# Swap by swap: a minibinder for 8-oxo-dGTP diphosphatase

The target is a bacterial 8-oxo-dGTP diphosphatase.

Target sequence: MQEKENGKTPKYTEVVAALIVKDGRYLICRRPYGKARGGLWEFVGGKVEKGETKQQALKRECMEELAAQIDVGEEFCSVTHVYPDLTVHLTVFYATLLQQPHMLEHMDMKWILRSQTDDFVFCPADKVILEKIKEEKW

Starting binder sequence: NNDNEPLNAAERAELAAAVIEMLEEQRERGKLGDSQVESRRGFAELVRRDGSQKLVRLAHKFARILRRLAAQ

Computed backbone of the complex, before any changes:
């Protein structure tokens, strides 16, 4: 799960993330050590801001984090996480990079095979997404 | 407002060089690793060569972040 803001958060937050697939591999990024859950792996994305569609938010986040335009594809899955003072609804979209990515905010970035998923430690909230990825045939 | 101004090739080269210099400073301070610096150097080179308004705006934002970090 991507956690862009903790603490004084609203009771309900829409979050989007990109499942970027290329040549049978998908893109994962590593959170910097100075942030919550630093050093764990995640998918590029973030909170949907007021006035944005989910797709617009994902395009904005990919530009800000990777300096890359994307085409947003179909929804891959969605997951709802309920915490004591916050509900997070995460929607994951397939996406295609239109240009080479550059990691502007993350400390590492890798293209991995689905069979390599368990070699990396992800944010715990991504567990459902990772299990679904393992079942895919790309 | 200044982030929206078109930049000629010389101005883009100056912006890219400033970004690269700040990246190297952060590496020397132990704040960035080699892979982070290399990827972000690639971004600066893209800005120098391509220079689209989106990339220039992003480079200005990134430079402000680096300056803020350097002041800490």
């Amino acid at each position: 799960m991507q956690e862009k803001e903790n603490g004084k958060t609203p009771k309900y937050t829409e979050v989007v993330a990109a499942l970027i697939v290329k040549d049978g591999r998908y893109l994962i990024c590593r959170r910097p050590y100075g942030k919550a859950r630093g050093g764990l792996w995640e998918f590029v994305g973030g909170k949907v801001e007021k006035g944005e569609t989910k797709q617009q938010a994902l395009k904005r986040e990919c530009m800000e984090e990777l300096a890359a335009q994307i085409d947003v594809g179909e929804e891959f899955c969605s997951v709802t996480h309920v915490y004591p003072d916050l509900t997070v609804h995460l929607t994951v979209f397939y996406a295609t990079l239109l240009q080479q990515p550059h990691m502007l905010e993350h400390m590492d970035m890798k293209w991995i095979l689905r069979s390599q998923t368990d070699d990396f430690v992800f944010c715990p909230a991504d567990k459902v997404i990772l299990e679904k990825i393992k079942e895919e045939k790309w | 407002n200044n982030d929206n101004e078109p930049l000629n090739a010389a101005e883009r080269a100056e912006l890219a060089a400033a970004v690269i210099e700040m990246l190297e400073e952060q590496r020397e301070r132990g704040k960035l690793g080699d892979s982070q610096v290399e990827s972000r150097r690639g971004f600066a080179e893209l800005v120098r060569r391509d220079g689209s308004q989106k990339l220039v705006r992003l480079a200005h934002k990134f430079a402000r972040i680096l300056r803020r970090l350097a002041a800490q």

Every structure and outcome below is a computed prediction, and none has been confirmed by experiment.

## Round 1: L58K

Lysine replaces leucine 58 in the binder's third helix, and predicted affinity falls. The leucine rests against the target's M63, E64 and L104, whereas the lysine variant cannot be placed on the target with confidence. Although a lysine might pair with E64, putting a charge beside greasy M63 and L104 probably costs more than it returns. The starting design remains the current lead.

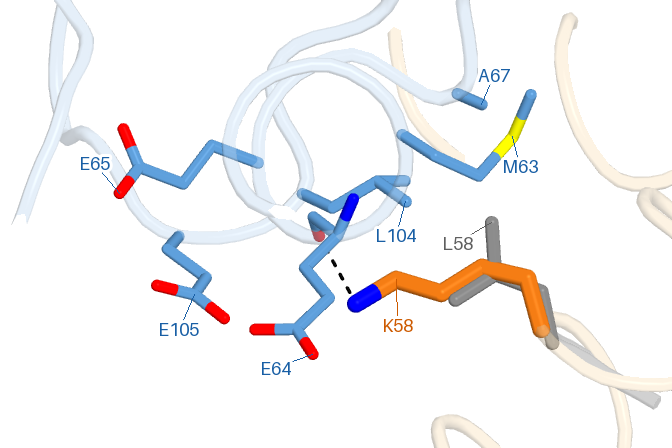
L58K, with the old side chain in gray, the new one in orange, and target residues M63, E64, E65, A67, L104 and E105 in blue. Each close-up shows one of several predicted models, with close polar atoms joined by dashes; the text follows the consensus of the predictions, so the two can differ.

## Round 2: L58V

Valine at the same position is predicted to be harmless, though no real gain, so the lead keeps its leucine. The shorter side chain still touches the target's M63 and E64 but no longer reaches L104, which the binder's F62 now contacts. Staying hydrophobic, with a neighbor covering the gap, may be why the two designs come out about even.

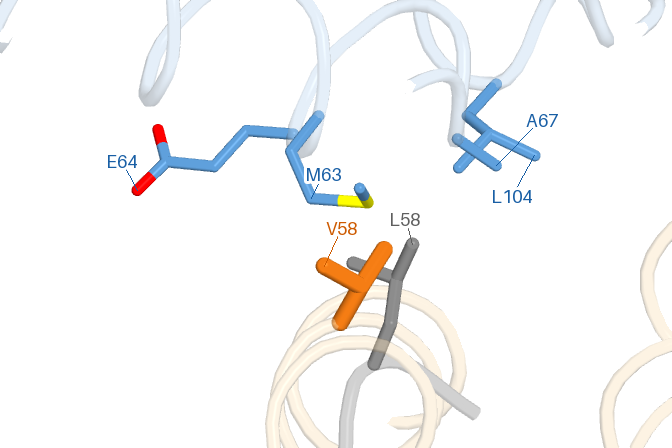
L58V beside target residues M63, E64, A67 and L104.

## Round 3: S39M

With methionine in place of serine 39 in helix 2, the binder is predicted to bind more weakly. The serine sits against the target's M103 and hydrogen bonds to its backbone. Methionine is longer and has no hydroxyl, so it likely loses that bond and crowds the target's loop. No reliable binding arrangement emerges, and the swap is dropped.

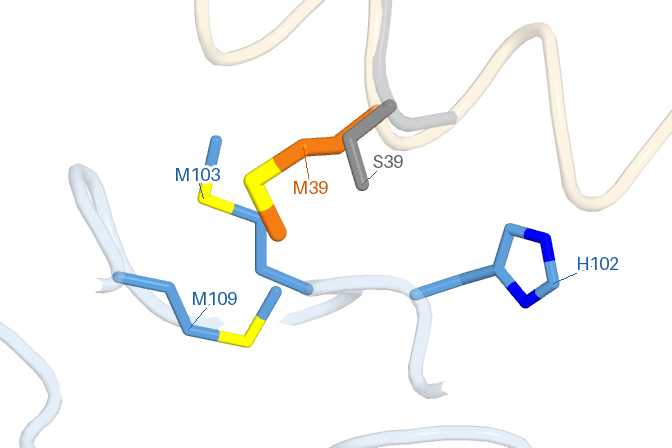
S39M, overlaid on the lead's pose, with target residues H102, M103 and M109.

## Round 4: R40H

Next door in helix 2, arginine 40 becomes histidine, and computed binding goes down. The arginine lies against the target's L104 and hydrogen bonds to the backbone of M103, L104 and H106. Its long reach and donor-rich tip suit a loop with exposed carbonyls. Histidine probably cannot span the same distance, and the variant's placement is uncertain. R40 stays.

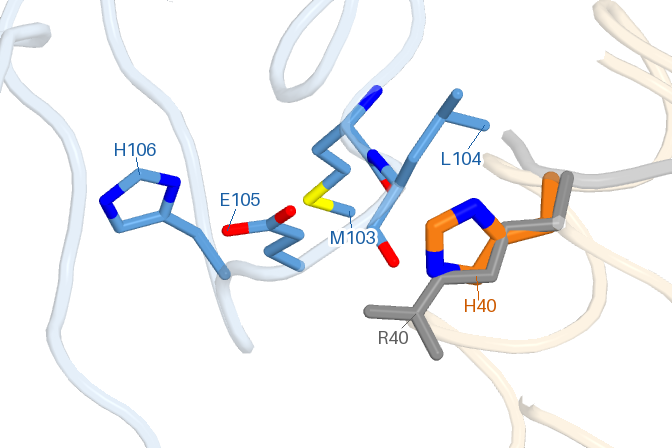
R40H, superimposed on the lead's pose, near target residues M103, L104, E105 and H106.

## Round 5: K54D

Reversing a charge in helix 3, from lysine 54 to aspartate, is predicted to be helpful. The lysine only grazes the target's M63, and the aspartate makes no consistent contact here, so contacts do not explain the gain. One possibility is that a negative charge near the start of the helix steadies it. The K54D variant becomes the current lead.

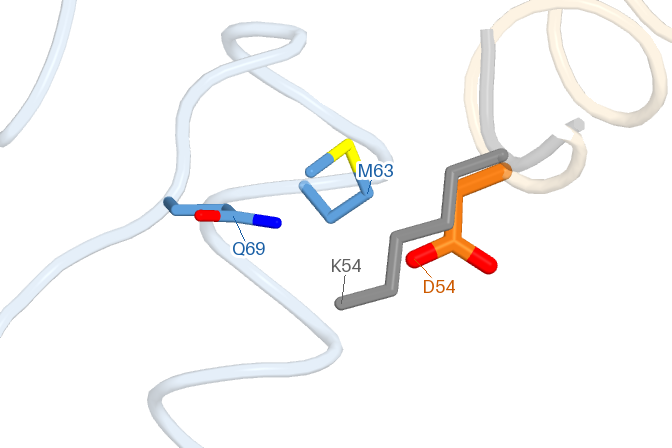
K54D with target residues M63 and Q69.

## Round 6: V19I

Valine 19 in the binder's first helix changes to isoleucine, and predicted affinity rises. Neither residue keeps contact with the target, so any effect is presumably indirect. The extra carbon might fill space between the binder's helices and help support the binding face. V19I joins K54D in the lead.

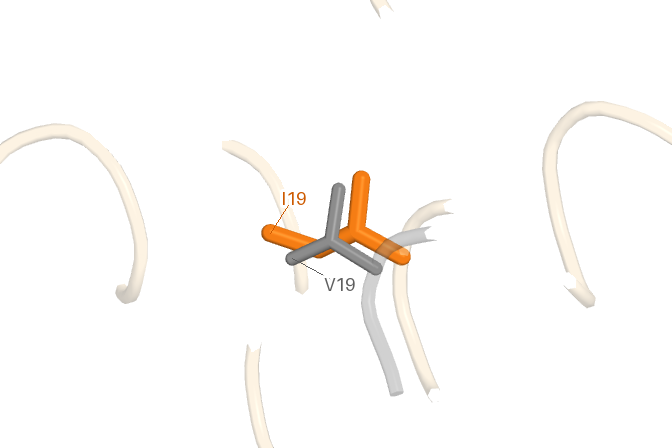
V19I, with no target residue near enough to be drawn.

## Round 7: F43T

Threonine takes the place of phenylalanine 43 in helix 2, and predicted binding is greatly reduced. The phenyl ring nestles against the target's A67, H102 and L104, a largely nonpolar patch formed by loops. Small, polar threonine probably leaves much of that surface uncovered, and the binder has no convincing position on the target. The lead is unchanged.

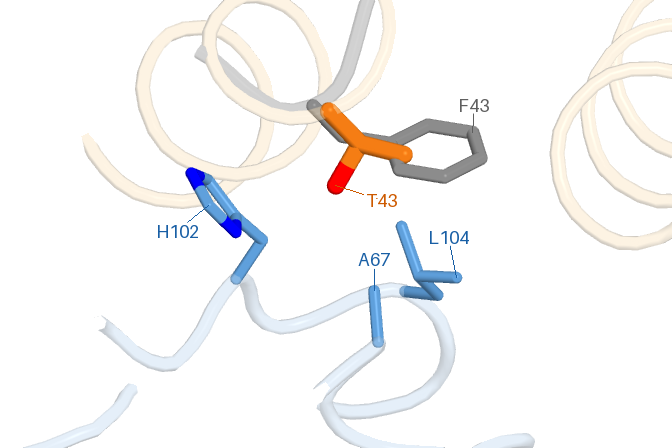
F43T, laid onto the lead's pose, with target residues A67, H102 and L104.

## Round 8: F43R

Arginine at binder position 43 is predicted to be very harmful. Where phenylalanine meets the target's A67, H102 and L104, this variant gives no dependable interface. Arginine has plenty of bulk, so size alone seems insufficient, and its charged tip would be costly to bury against alanine and leucine. The phenylalanine is retained.

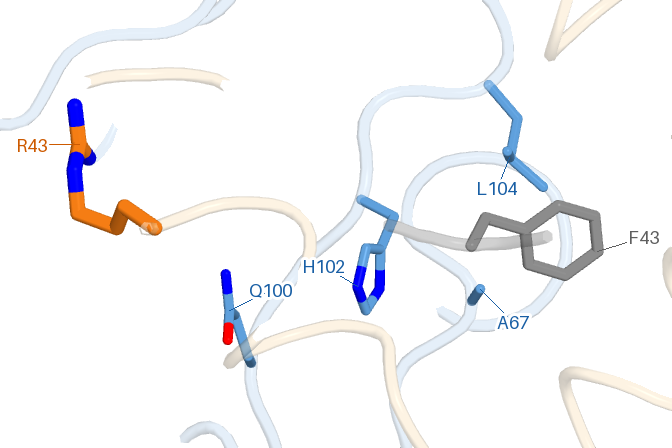
F43R, overlaid on the lead's pose, among target residues A67, Q100, H102 and L104.

## Round 9: L46V

Shortening leucine 46 to valine in helix 2 sends computed binding sharply down. The leucine only brushes the target's Q99 and H102, while the valine does settle against H102, so the contacts do not account for the loss. Valine branches close to the backbone and favors helices less than leucine, which may unsettle helix 2 or its packing within the binder. The lead keeps L46.

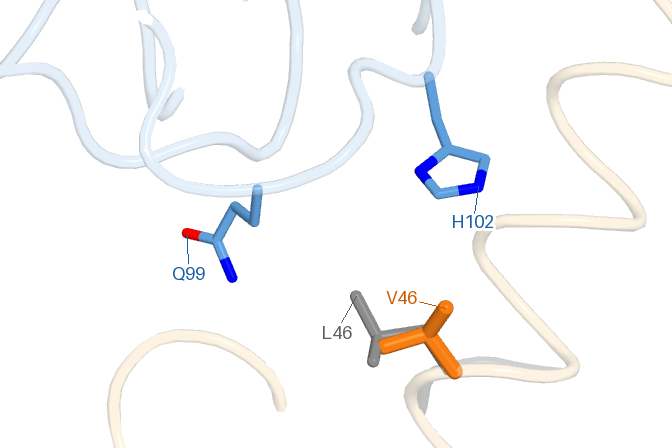
L46V next to target residues Q99 and H102.

## Round 10: L58Y

Back in helix 3, leucine 58 becomes tyrosine, and predicted affinity falls steeply. In the current lead, the leucine fits against the target's M63, A67 and L104. With tyrosine, the complex is no longer modelled with confidence, and the swap is set aside. Together with the lysine and valine results, this suggests a spot for a compact hydrophobic side chain, with little tolerance for a long, polar-tipped one.

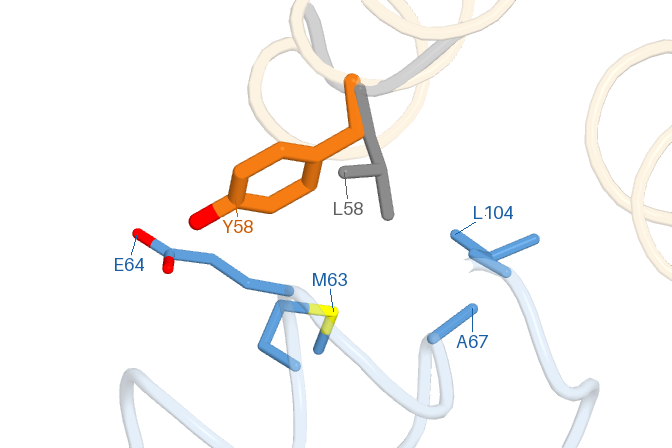
L58Y, superimposed on the lead's pose, with target residues M63, E64, A67 and L104.

## Round 11: Q36H

When histidine replaces glutamine 36 in helix 2, the design is predicted to bind far more weakly. The glutamine lies along the target's M103 and M107, a reminder that polar residues can contribute through packing. A rigid ring may follow those methionines less well than a flexible chain, though the variant's placement is too uncertain to tell. Q36 remains.

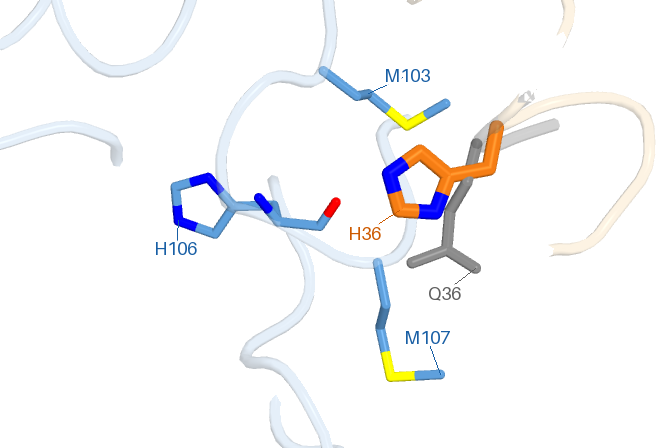
Q36H alongside target residues M103, H106 and M107.

## Round 12: F43Q

The binder's phenylalanine 43 is swapped for glutamine, and computed binding goes down by a wide margin. The ring's fit against the target's A67, H102 and L104 gives way to a poorly defined complex. Glutamine reaches further than threonine and is uncharged, unlike arginine, but its amide is probably a poor substitute for a broad nonpolar face. The lead stands.

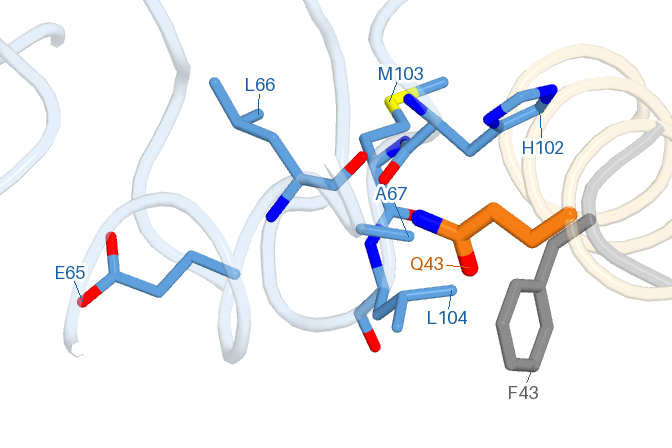
F43Q, laid onto the lead's pose, with target residues E65, L66, A67, H102, M103 and L104.

## Round 13: F43L

Leucine goes into the same helix 2 position, and predicted binding is again much reduced. This swap keeps the side chain hydrophobic, yet no trustworthy arrangement replaces phenylalanine's contacts with the target's A67, H102 and L104. Greasiness alone is apparently not enough, and the patch may need the ring's flat shape and reach. F43 is kept.

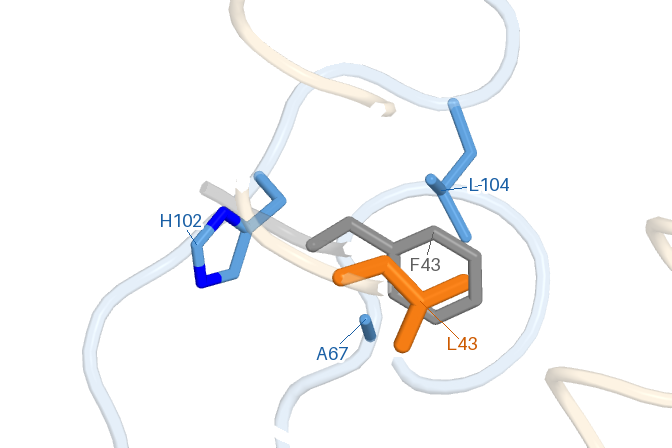
F43L near target residues A67, H102 and L104.

## Round 14: R40W

Exchanging arginine 40 in helix 2 for tryptophan is predicted to be strongly harmful. In the current lead, the arginine hydrogen bonds to the target backbone at M103 and H106 and leans on L104. The tryptophan variant finds no clear docking position and is discarded. As with histidine, a ring NH seems unable to stand in for arginine's flexible, positively charged grip on the loop.

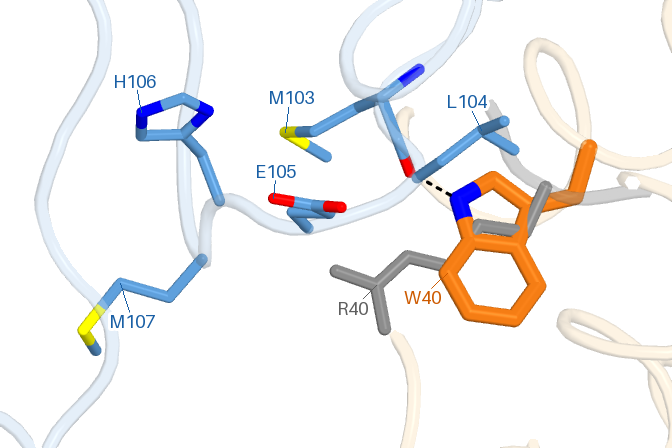
R40W with target residues M103, L104, E105, H106 and M107.

## Round 15: I65Q

Isoleucine 65 in helix 3 becomes glutamine, and the design is predicted to bind more tightly. Neither side chain touches the target consistently, so the contacts offer no explanation. Glutamine is comfortable in helices and in water, and may suit this position better if it is partly exposed. I65Q is carried forward with V19I and K54D.

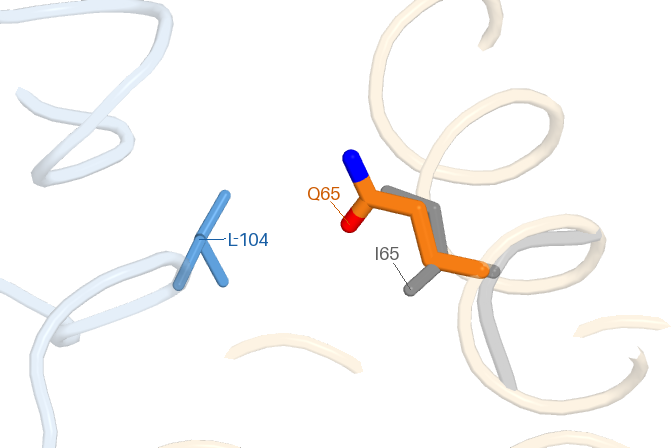
I65Q and target residue L104.

## Round 16: F62L

With leucine replacing phenylalanine 62 in helix 3, predicted binding is improved. The phenylalanine rests on the target's L104, and the leucine gives up that contact, but new interactions appear elsewhere. Binder S35 hydrogen bonds to target D108, binder R40 regains its bond to the backbone of target L104, and binder R57 forms a salt bridge with target E64. Removing the ring may let both helices seat themselves better. F62L enters the current lead.

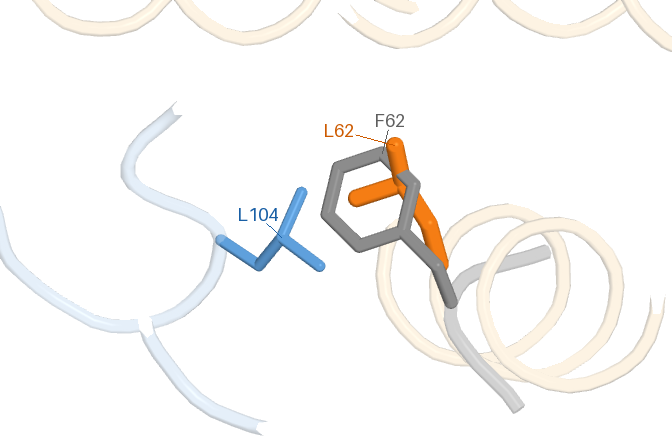
F62L shown with target residue L104.

## Round 17: F43W

Tryptophan replaces phenylalanine 43 in helix 2, and predicted affinity falls a long way. The phenylalanine still sits against the target's A67, H102 and L104, while the larger ring leaves the binder's position unresolved. Being aromatic does not appear to be sufficient either. Since smaller, polar and charged replacements also fare badly, the likeliest reading is a close match to phenylalanine's shape. The swap is not kept.

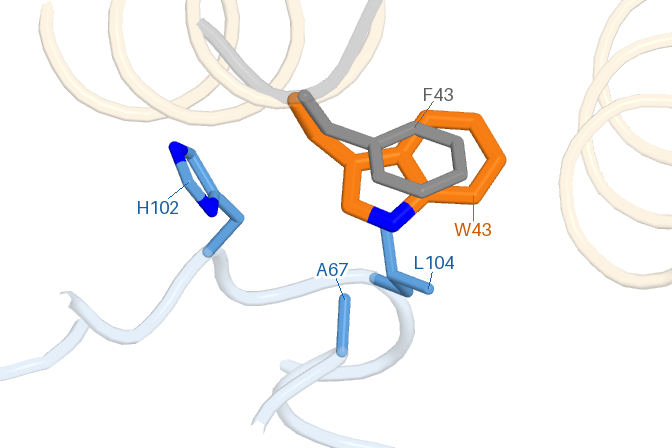
F43W, overlaid on the lead's pose, beside target residues A67, H102 and L104.

## The resulting design: V19I, K54D, F62L and I65Q

The best design of the series carries these four swaps. It is predicted to bind far more tightly than the starting binder, and its interface is modelled with confidence.

Final sequence: NNDNEPLNAAERAELAAAIIEMLEEQRERGKLGDSQVESRRGFAELVRRDGSQDLVRLAHKLARQLRRLAAQ

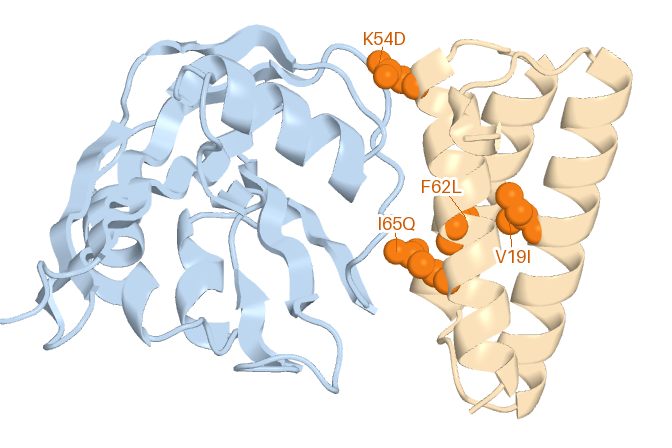
The whole final complex, with the target in pale blue, the binder in pale orange, and the side chains changed by V19I, K54D, F62L and I65Q as orange spheres.

## What this target wants from a binder

The predictions favor a binder that lays helix 2 along the target's H102 to D108 stretch. Position 43 calls for phenylalanine against target A67, H102 and L104. Small, hydroxyl-bearing S39 and long, donor-rich R40 hold the loop's backbone, flexible Q36 covers target M103 and M107, and S35 hydrogen bonds to target D108.

On helix 3, they favor a compact hydrophobic residue at 58, leucine or valine, beside target M63 and E64. In the final model, binder D54 also rests against M63, while R57 pairs with target E64 and K61 with target E64 and E105. Positive charges look well suited to those acids, although no swap tests them directly.

The swaps to avoid are replacements for F43, rings at 36 or 40, methionine at 39, lysine or tyrosine at 58, and valine at 46. The predicted gains come instead from I19, D54, L62 and Q65, none of which holds a consistent target contact when introduced. For this target, the predictions favor preserving the central contacts and tuning the binder around them.